Q: The target is the ferrous iron transporter FeoA-like domain-containing protein from Phocaeicola sartorii.

Target sequence: MKETNVKRRLSGGASPVPLSSLSVGEEAEIVGISRQCTGPQRRRLLDFGIVPGKKIKAVLQSAFGDTIGYFILGTVVGLRKEQAGLVFIKRDHE

Starting minibinder: MEELIELPDLNSKIDLELNIIVSRPSTEDYSEETKEAIKKLRKDYYVFPYKAEVEGKIFYIFFLEKKQ

Predicted complex (target, then binder):
């Protein structure tokens, strides 16, 4: 059951989606980090380059633990699905 | 509360509290310091090695799963 109507009609501009929705091989631009992400976790994400305006690409998926490797700023950052779900992106291209 | 482990030969940083792993381009030739750090991690974590190729560069990275 694929919701394709959303791609063409509901994006009256780029709608942010969670980084966890990015499949390996796909690239996107970071919009921001959820307000629910506070304190040390937020600071660590920012330190690793998870900041608005930067390009990020999913490049690796672990066989266990739902960890995905994201390429950003010349590094690969491994995030679990729940952590990636706190990061919002807009899809490349736009 | 913040605990960051560095693996210098891999140019990698691991945040055990937040379970966040950062890796930079590296080789598979690990120093004794890096080998010892991985051995210590295996006391409490399953350590799974992975390789990714991005923009013509090879990244060697470890993902961790905490043992029960």
């Amino acid at each position: 059951m694929k919701e394709t109507n959303v791609k063409r009609r509901l994006s009256g501009g780029a709608s942010p989606v969670p980084l966890s929705s990015l499949s390996v091989g796909e690239e996107a631009e970071i919009v921001g980090i959820s307000r629910q992400c506070t304190g040390p976790q937020r600071r660590r994400l920012l330190d690793f380059g998870i900041v608005p305006g930067k390009k990020i690409k999913a490049v690796l998926q672990s066989a266990f633990g739902d960890t995905i490797g994201y390429f950003i700023l010349g590094t690969v950052v491994g995030l679990r699905k729940e952590q990636a779900g706190l990061v919002f992106i807009k899809r490349d291209h736009e | 509360m913040e605990e960051l482990i560095e693996l210098p030969d891999l140019n990698s940083k691991i945040d055990l509290e937040l379970n966040i792993i950062v890796s930079r381009p590296s080789t598979e030739d690990y120093s004794e310091e890096t080998k010892e750090a991985i051995k210590k991690l295996r006391k409490d974590y399953y350590v799974f090695p992975y390789k990714a190729e991005v923009e013509g560069k090879i990244f060697y990275i470890f993902f961790l799963e905490k043992k029960q």

All structures and binding outcomes here are computed predictions, not measurements.

The first mutant of the binder is L4F/K51L. L4 grazes target R44, and K51 grazes target L60. What happens?

A: Predicted binding is about the same, so the starting design remains the reference. F4 rests against target R44, L51 makes no lasting contact, and binder A52 loses its packing with target L60. These shifts may offset each other.

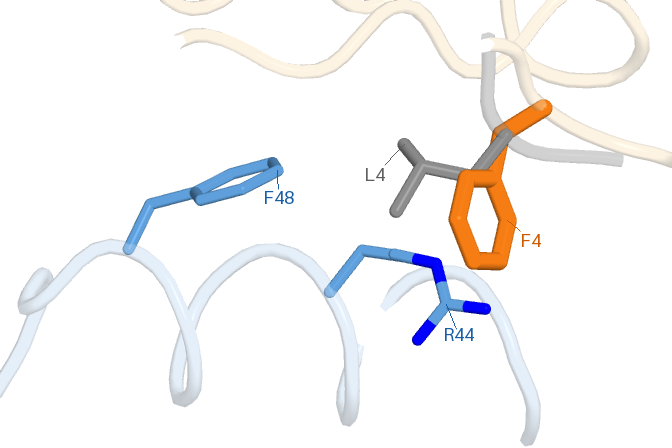
L4F beside target R44 and F48, with the old side chain gray, the new one orange and target residues blue. Each close-up shows one of several predicted models, with close polar atoms joined by dashes; the text counts only contacts that most of the models share.

Q: Binder F59 lies against target F71, G74, T75 and V76. What does F59V do?

A: Predicted binding is weaker, and the mutant cannot be placed reliably on the target. Valine is probably too short to cover the patch beneath the phenyl ring.

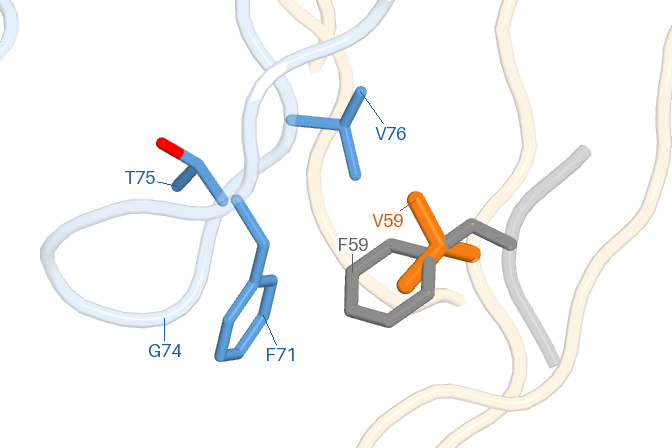
F59V with target F71, G74, T75 and V76.

Q: And R24S/F59E, which replaces that ring along with an arginine touching target T75?

A: A large predicted loss, with no dependable model of the complex. A charge on this mostly nonpolar patch is likely costly, though R24S may contribute.

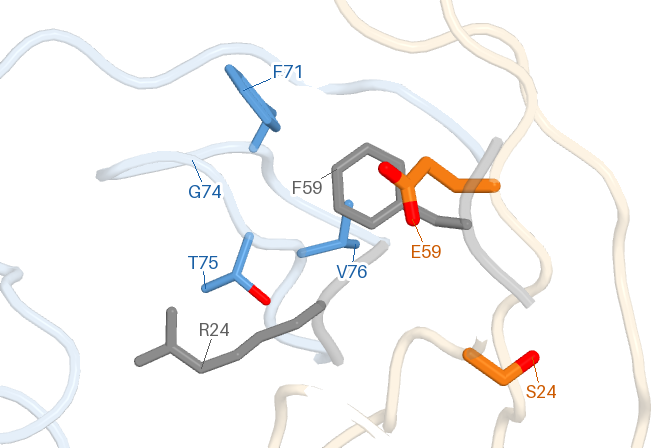
R24S/F59E with target F71, G74, T75 and V76.

Q: E2R/F59L changes the ring and binder E2, which touches target P40 and forms a salt bridge with target R44. How does it fare?

A: It is predicted to be harmful, and its placement is uncertain. Arginine could repel target R44, and leucine lacks the ring's flat face, so either might be responsible.

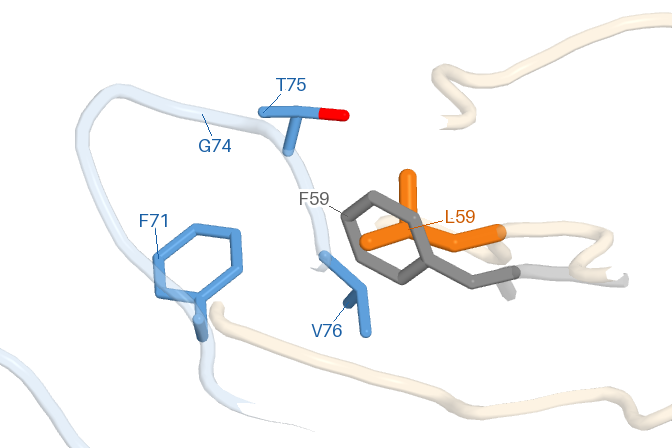
F59L with target F71, G74, T75 and V76.

Q: What about V54L/F59L? Binder V54 sits against target V59 and F71.

A: Predicted binding is weaker, with no trustworthy structure to inspect. Both binder positions meet target F71 in the reference, so the leucines may upset a shared fit.

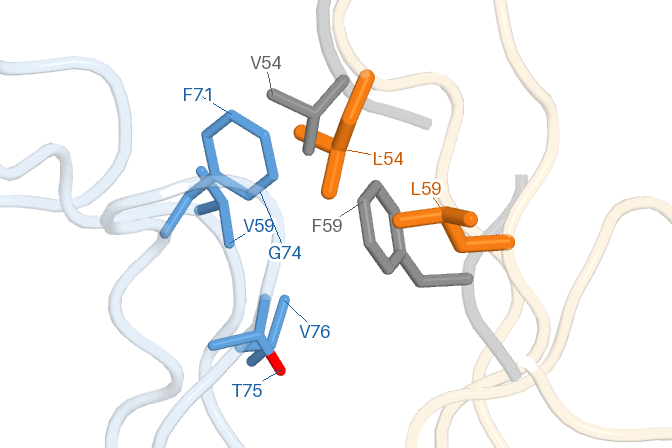
V54L/F59L with target V59, F71, G74, T75 and V76.

Q: Binder F63 contacts target L60, S62 and T67. What comes of F63L?

A: It is predicted to be harmless but is not kept. L63 still meets target S62 and T67, though not L60, and binder E65 loses its salt bridge to target R80. A smaller hydrophobic side chain apparently suffices here.

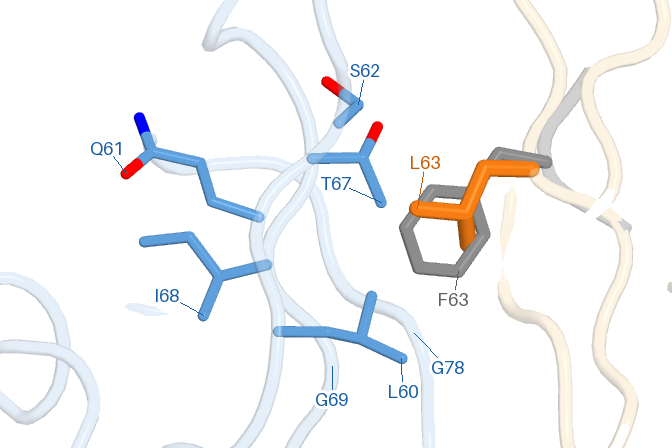
F63L amid target residues including L60, S62 and T67.

Q: Binder I21 and S23 form backbone hydrogen bonds with target G78 and V76, respectively. What does I21T/S23A bring?

A: A predicted gain, making this mutant the reference. Both bonds persist, while binder I20 gains contact with target Q83 and binder I61 with target V77. The paired strands may settle together better, but neither replacement can be credited alone.

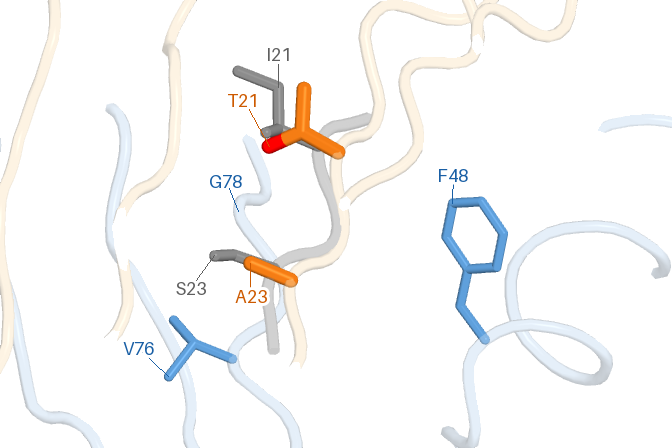
I21T/S23A with target F48, V76 and G78.

Q: A23L/Y50L alters that strand-pairing alanine and binder Y50, which touches target L60 and S62 and hydrogen-bonds to the backbone of target A63. The result?

A: Predicted binding is much weaker, and no reliable arrangement emerges. Leucine might crowd the strand pairing, or fit poorly in the tyrosine's place; this mutant cannot separate the two.

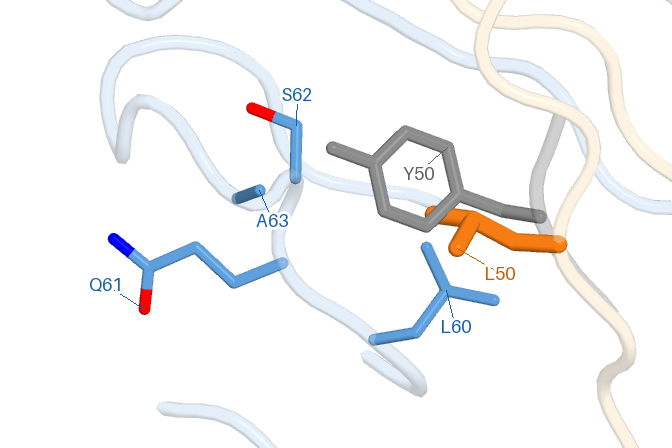
Y50L with target L60, Q61, S62 and A63.

Q: Binder F48 leans on target F64. How about F48Y?

A: Predicted binding hardly changes, and the reference stays. Y48 still meets target F64, suggesting that either ring serves. Binder E2 regains its salt bridge with target R44, while binder I20 and I61 lose some packing.

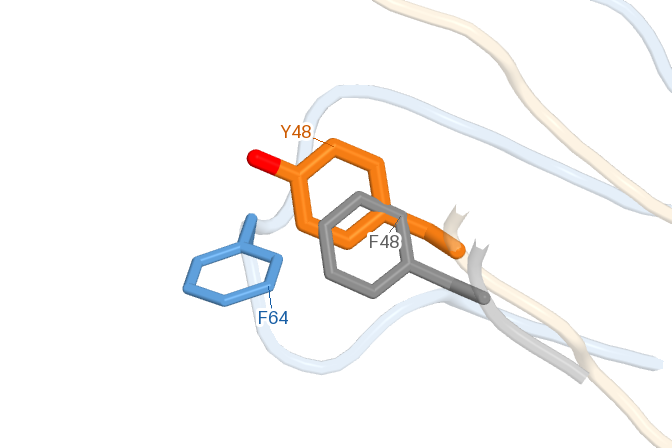
F48Y beside target F64.

Q: In V22I/F59W, the original valine contacts target F48 and V77, and the phenylalanine covers the patch by target F71. What is predicted?

A: A large predicted loss. Both new residues keep the old partners, but binder I20 loses target L45 and binder I61 loses target V77. Extra bulk at either site may disturb the neighboring fit, though the contacts do not explain so large a drop.

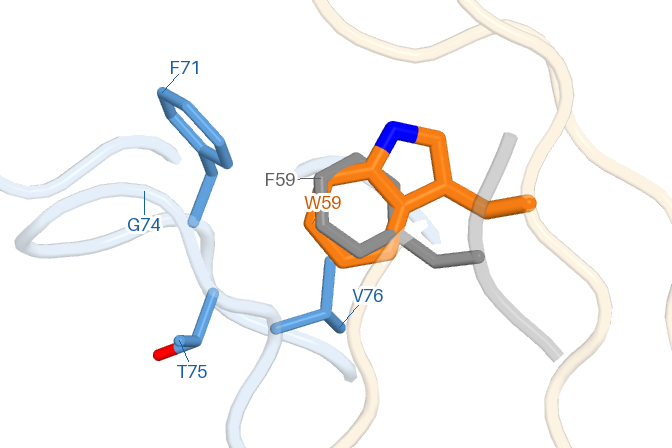
F59W with target F71, G74, T75 and V76.

Q: Binder E55, in a loop, also touches target F71. What does E55I do?

A: It is predicted to be very harmful, leaving the binding geometry unresolved. Isoleucine branches close to the backbone and may not suit this loop, or the position may need a polar group facing water.

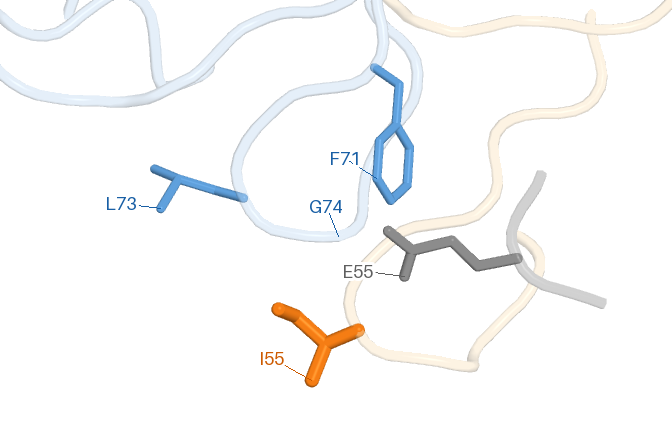
E55I laid onto the earlier design's pose, with target F71, L73 and G74.

Q: Y50E returns to the binder tyrosine that meets target L60, S62 and A63. What follows?

A: Predicted binding is essentially unchanged, and the reference keeps its tyrosine. E50 touches only target L60, so the ring and its hydrogen bond seem dispensable. This points toward A23L in the earlier loss, although leucine and glutamate need not behave alike at position 50.

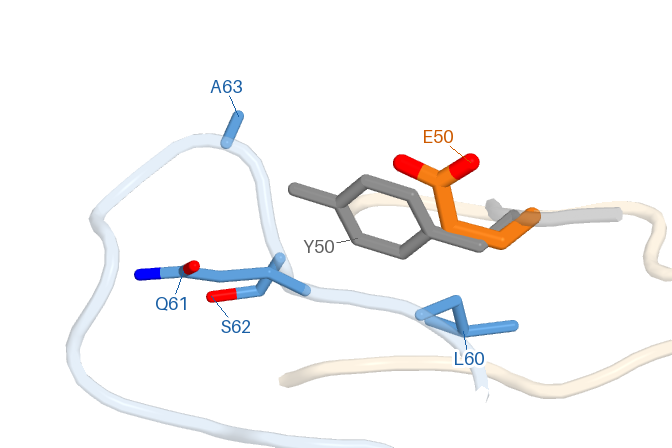
Y50E with target L60, Q61, S62 and A63.

Q: And E2R/N19V? In the reference, E2 has no persistent contact, and N19 only brushes target G78, R80 and Q83.

A: Predicted binding is far weaker. R2 finds no stable partner, V19 rests on target G78, and binder I20 and I61 lose target L45 and V77, respectively. Added positive charge or the loss of a polar side chain could matter, but the cause is unclear.

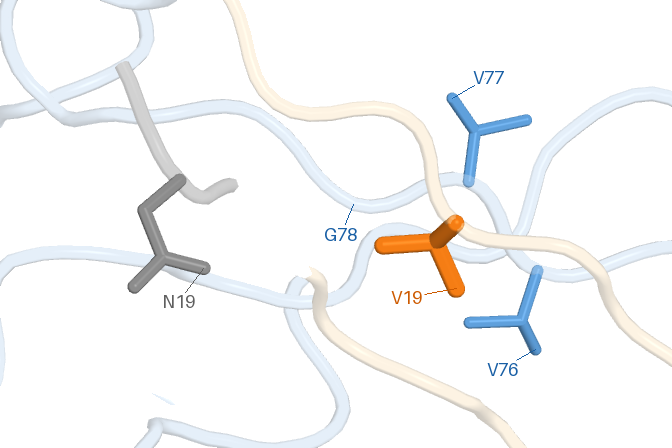
N19V with target V76, V77 and G78, the old binder laid onto the new pose.

Q: E2P/E65H replaces that same loop glutamate and binder E65, a strand residue that now only skims target G65. How does it do?

A: Predicted binding is stronger, and this becomes the reference. H65 lies against target F64 and hydrogen-bonds to target D66, while P2 has no regular partner. Binder E3 gains a salt bridge to target R44, and binder I20 loses target L45. The histidine's contacts are a plausible cause, but the proline could also contribute.

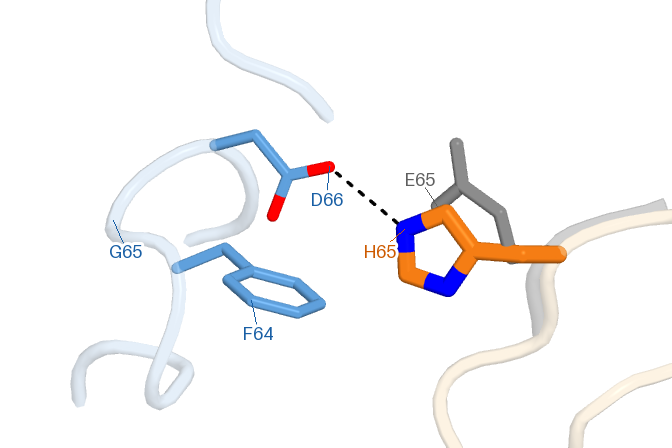
E65H with target F64, G65 and D66.

Q: Binder A52, on a strand, makes only light contact with target L60. What about A52I?

A: It is predicted to be helpful and is carried into the reference. I52 reaches target L60 and V76, probably filling a hydrophobic space that alanine leaves open. Binder I20 recovers target L45, although the E3 salt bridge disappears and binder V22 and F63 lose target V77 and G78, respectively.

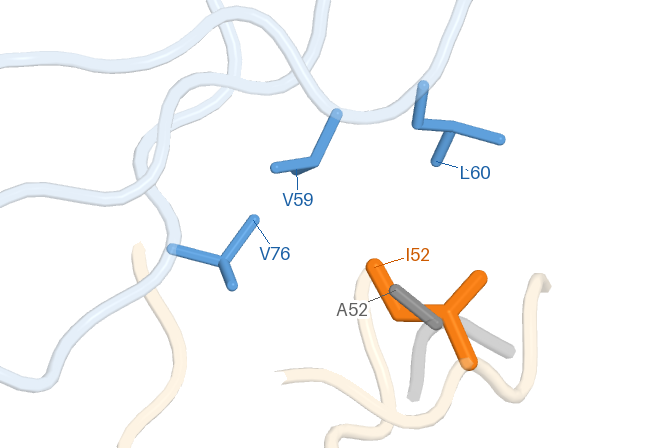
A52I with target V59, L60 and V76.

Q: Binder P2 grazes target R44, and binder D15 forms a salt bridge with it. What does P2G/D15R do?

A: Predicted binding is much weaker. G2 holds no contact, and R15 puts its positive charge next to target R44. Binder I20 and I61 lose some packing, while binder F48 gains target A63. Turning attraction into repulsion is the likely cause, though a more flexible glycine may add to it.

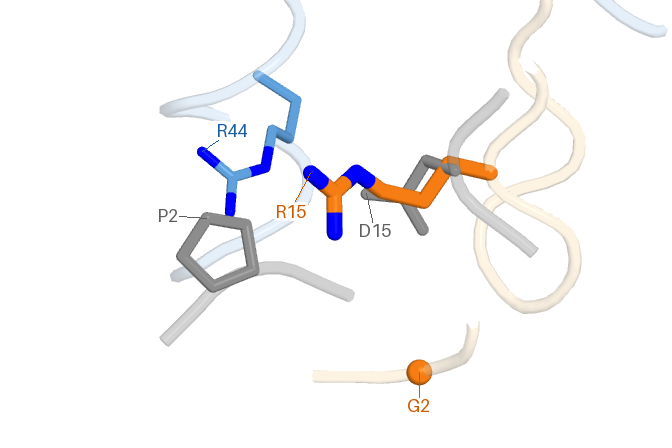
P2G/D15R with target R44.

Q: Which design is best overall?

A: The one carrying E2P/I21T/S23A/A52I/E65H. Its predicted binding is far stronger than that of the start, and its interface is modelled with confidence.

Final sequence: MPELIELPDLNSKIDLELNITVARPSTEDYSEETKEAIKKLRKDYYVFPYKIEVEGKIFYIFFLHKKQ

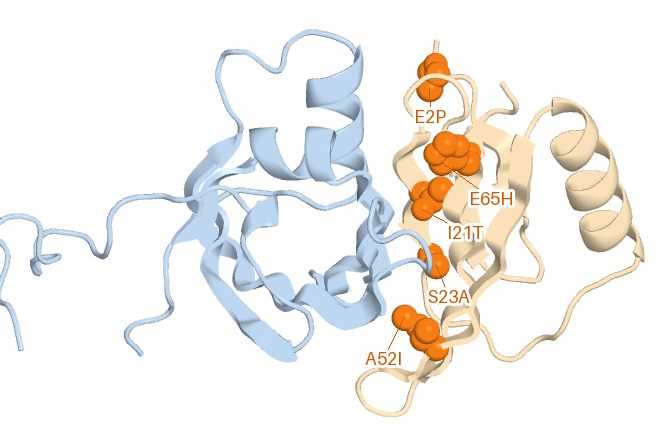
The final complex, with the target pale blue, the binder pale orange and side chains that differ from the start as orange spheres.

Q: What does this target want from a binder?

A: The predictions favor a strand paired with target V76 and G78, with small side chains such as binder T21 and A23. Hydrophobic packing surrounds it: binder I20 and V22 meet target F48, I52 reaches target L60 and V76, and F59 covers the patch by target F71. At the edges, they favor an acidic residue at binder position 15 facing target R44, glutamate at 55 and probably histidine at 65. Binder positions 48, 50 and 63 each tolerate at least one alternative.

They disfavor isoleucine at binder position 55 and every mutant that replaces F59. Positive charge near target R44 and extra bulk at binder positions 22 and 23 also look best avoided, though that evidence comes only from paired replacements.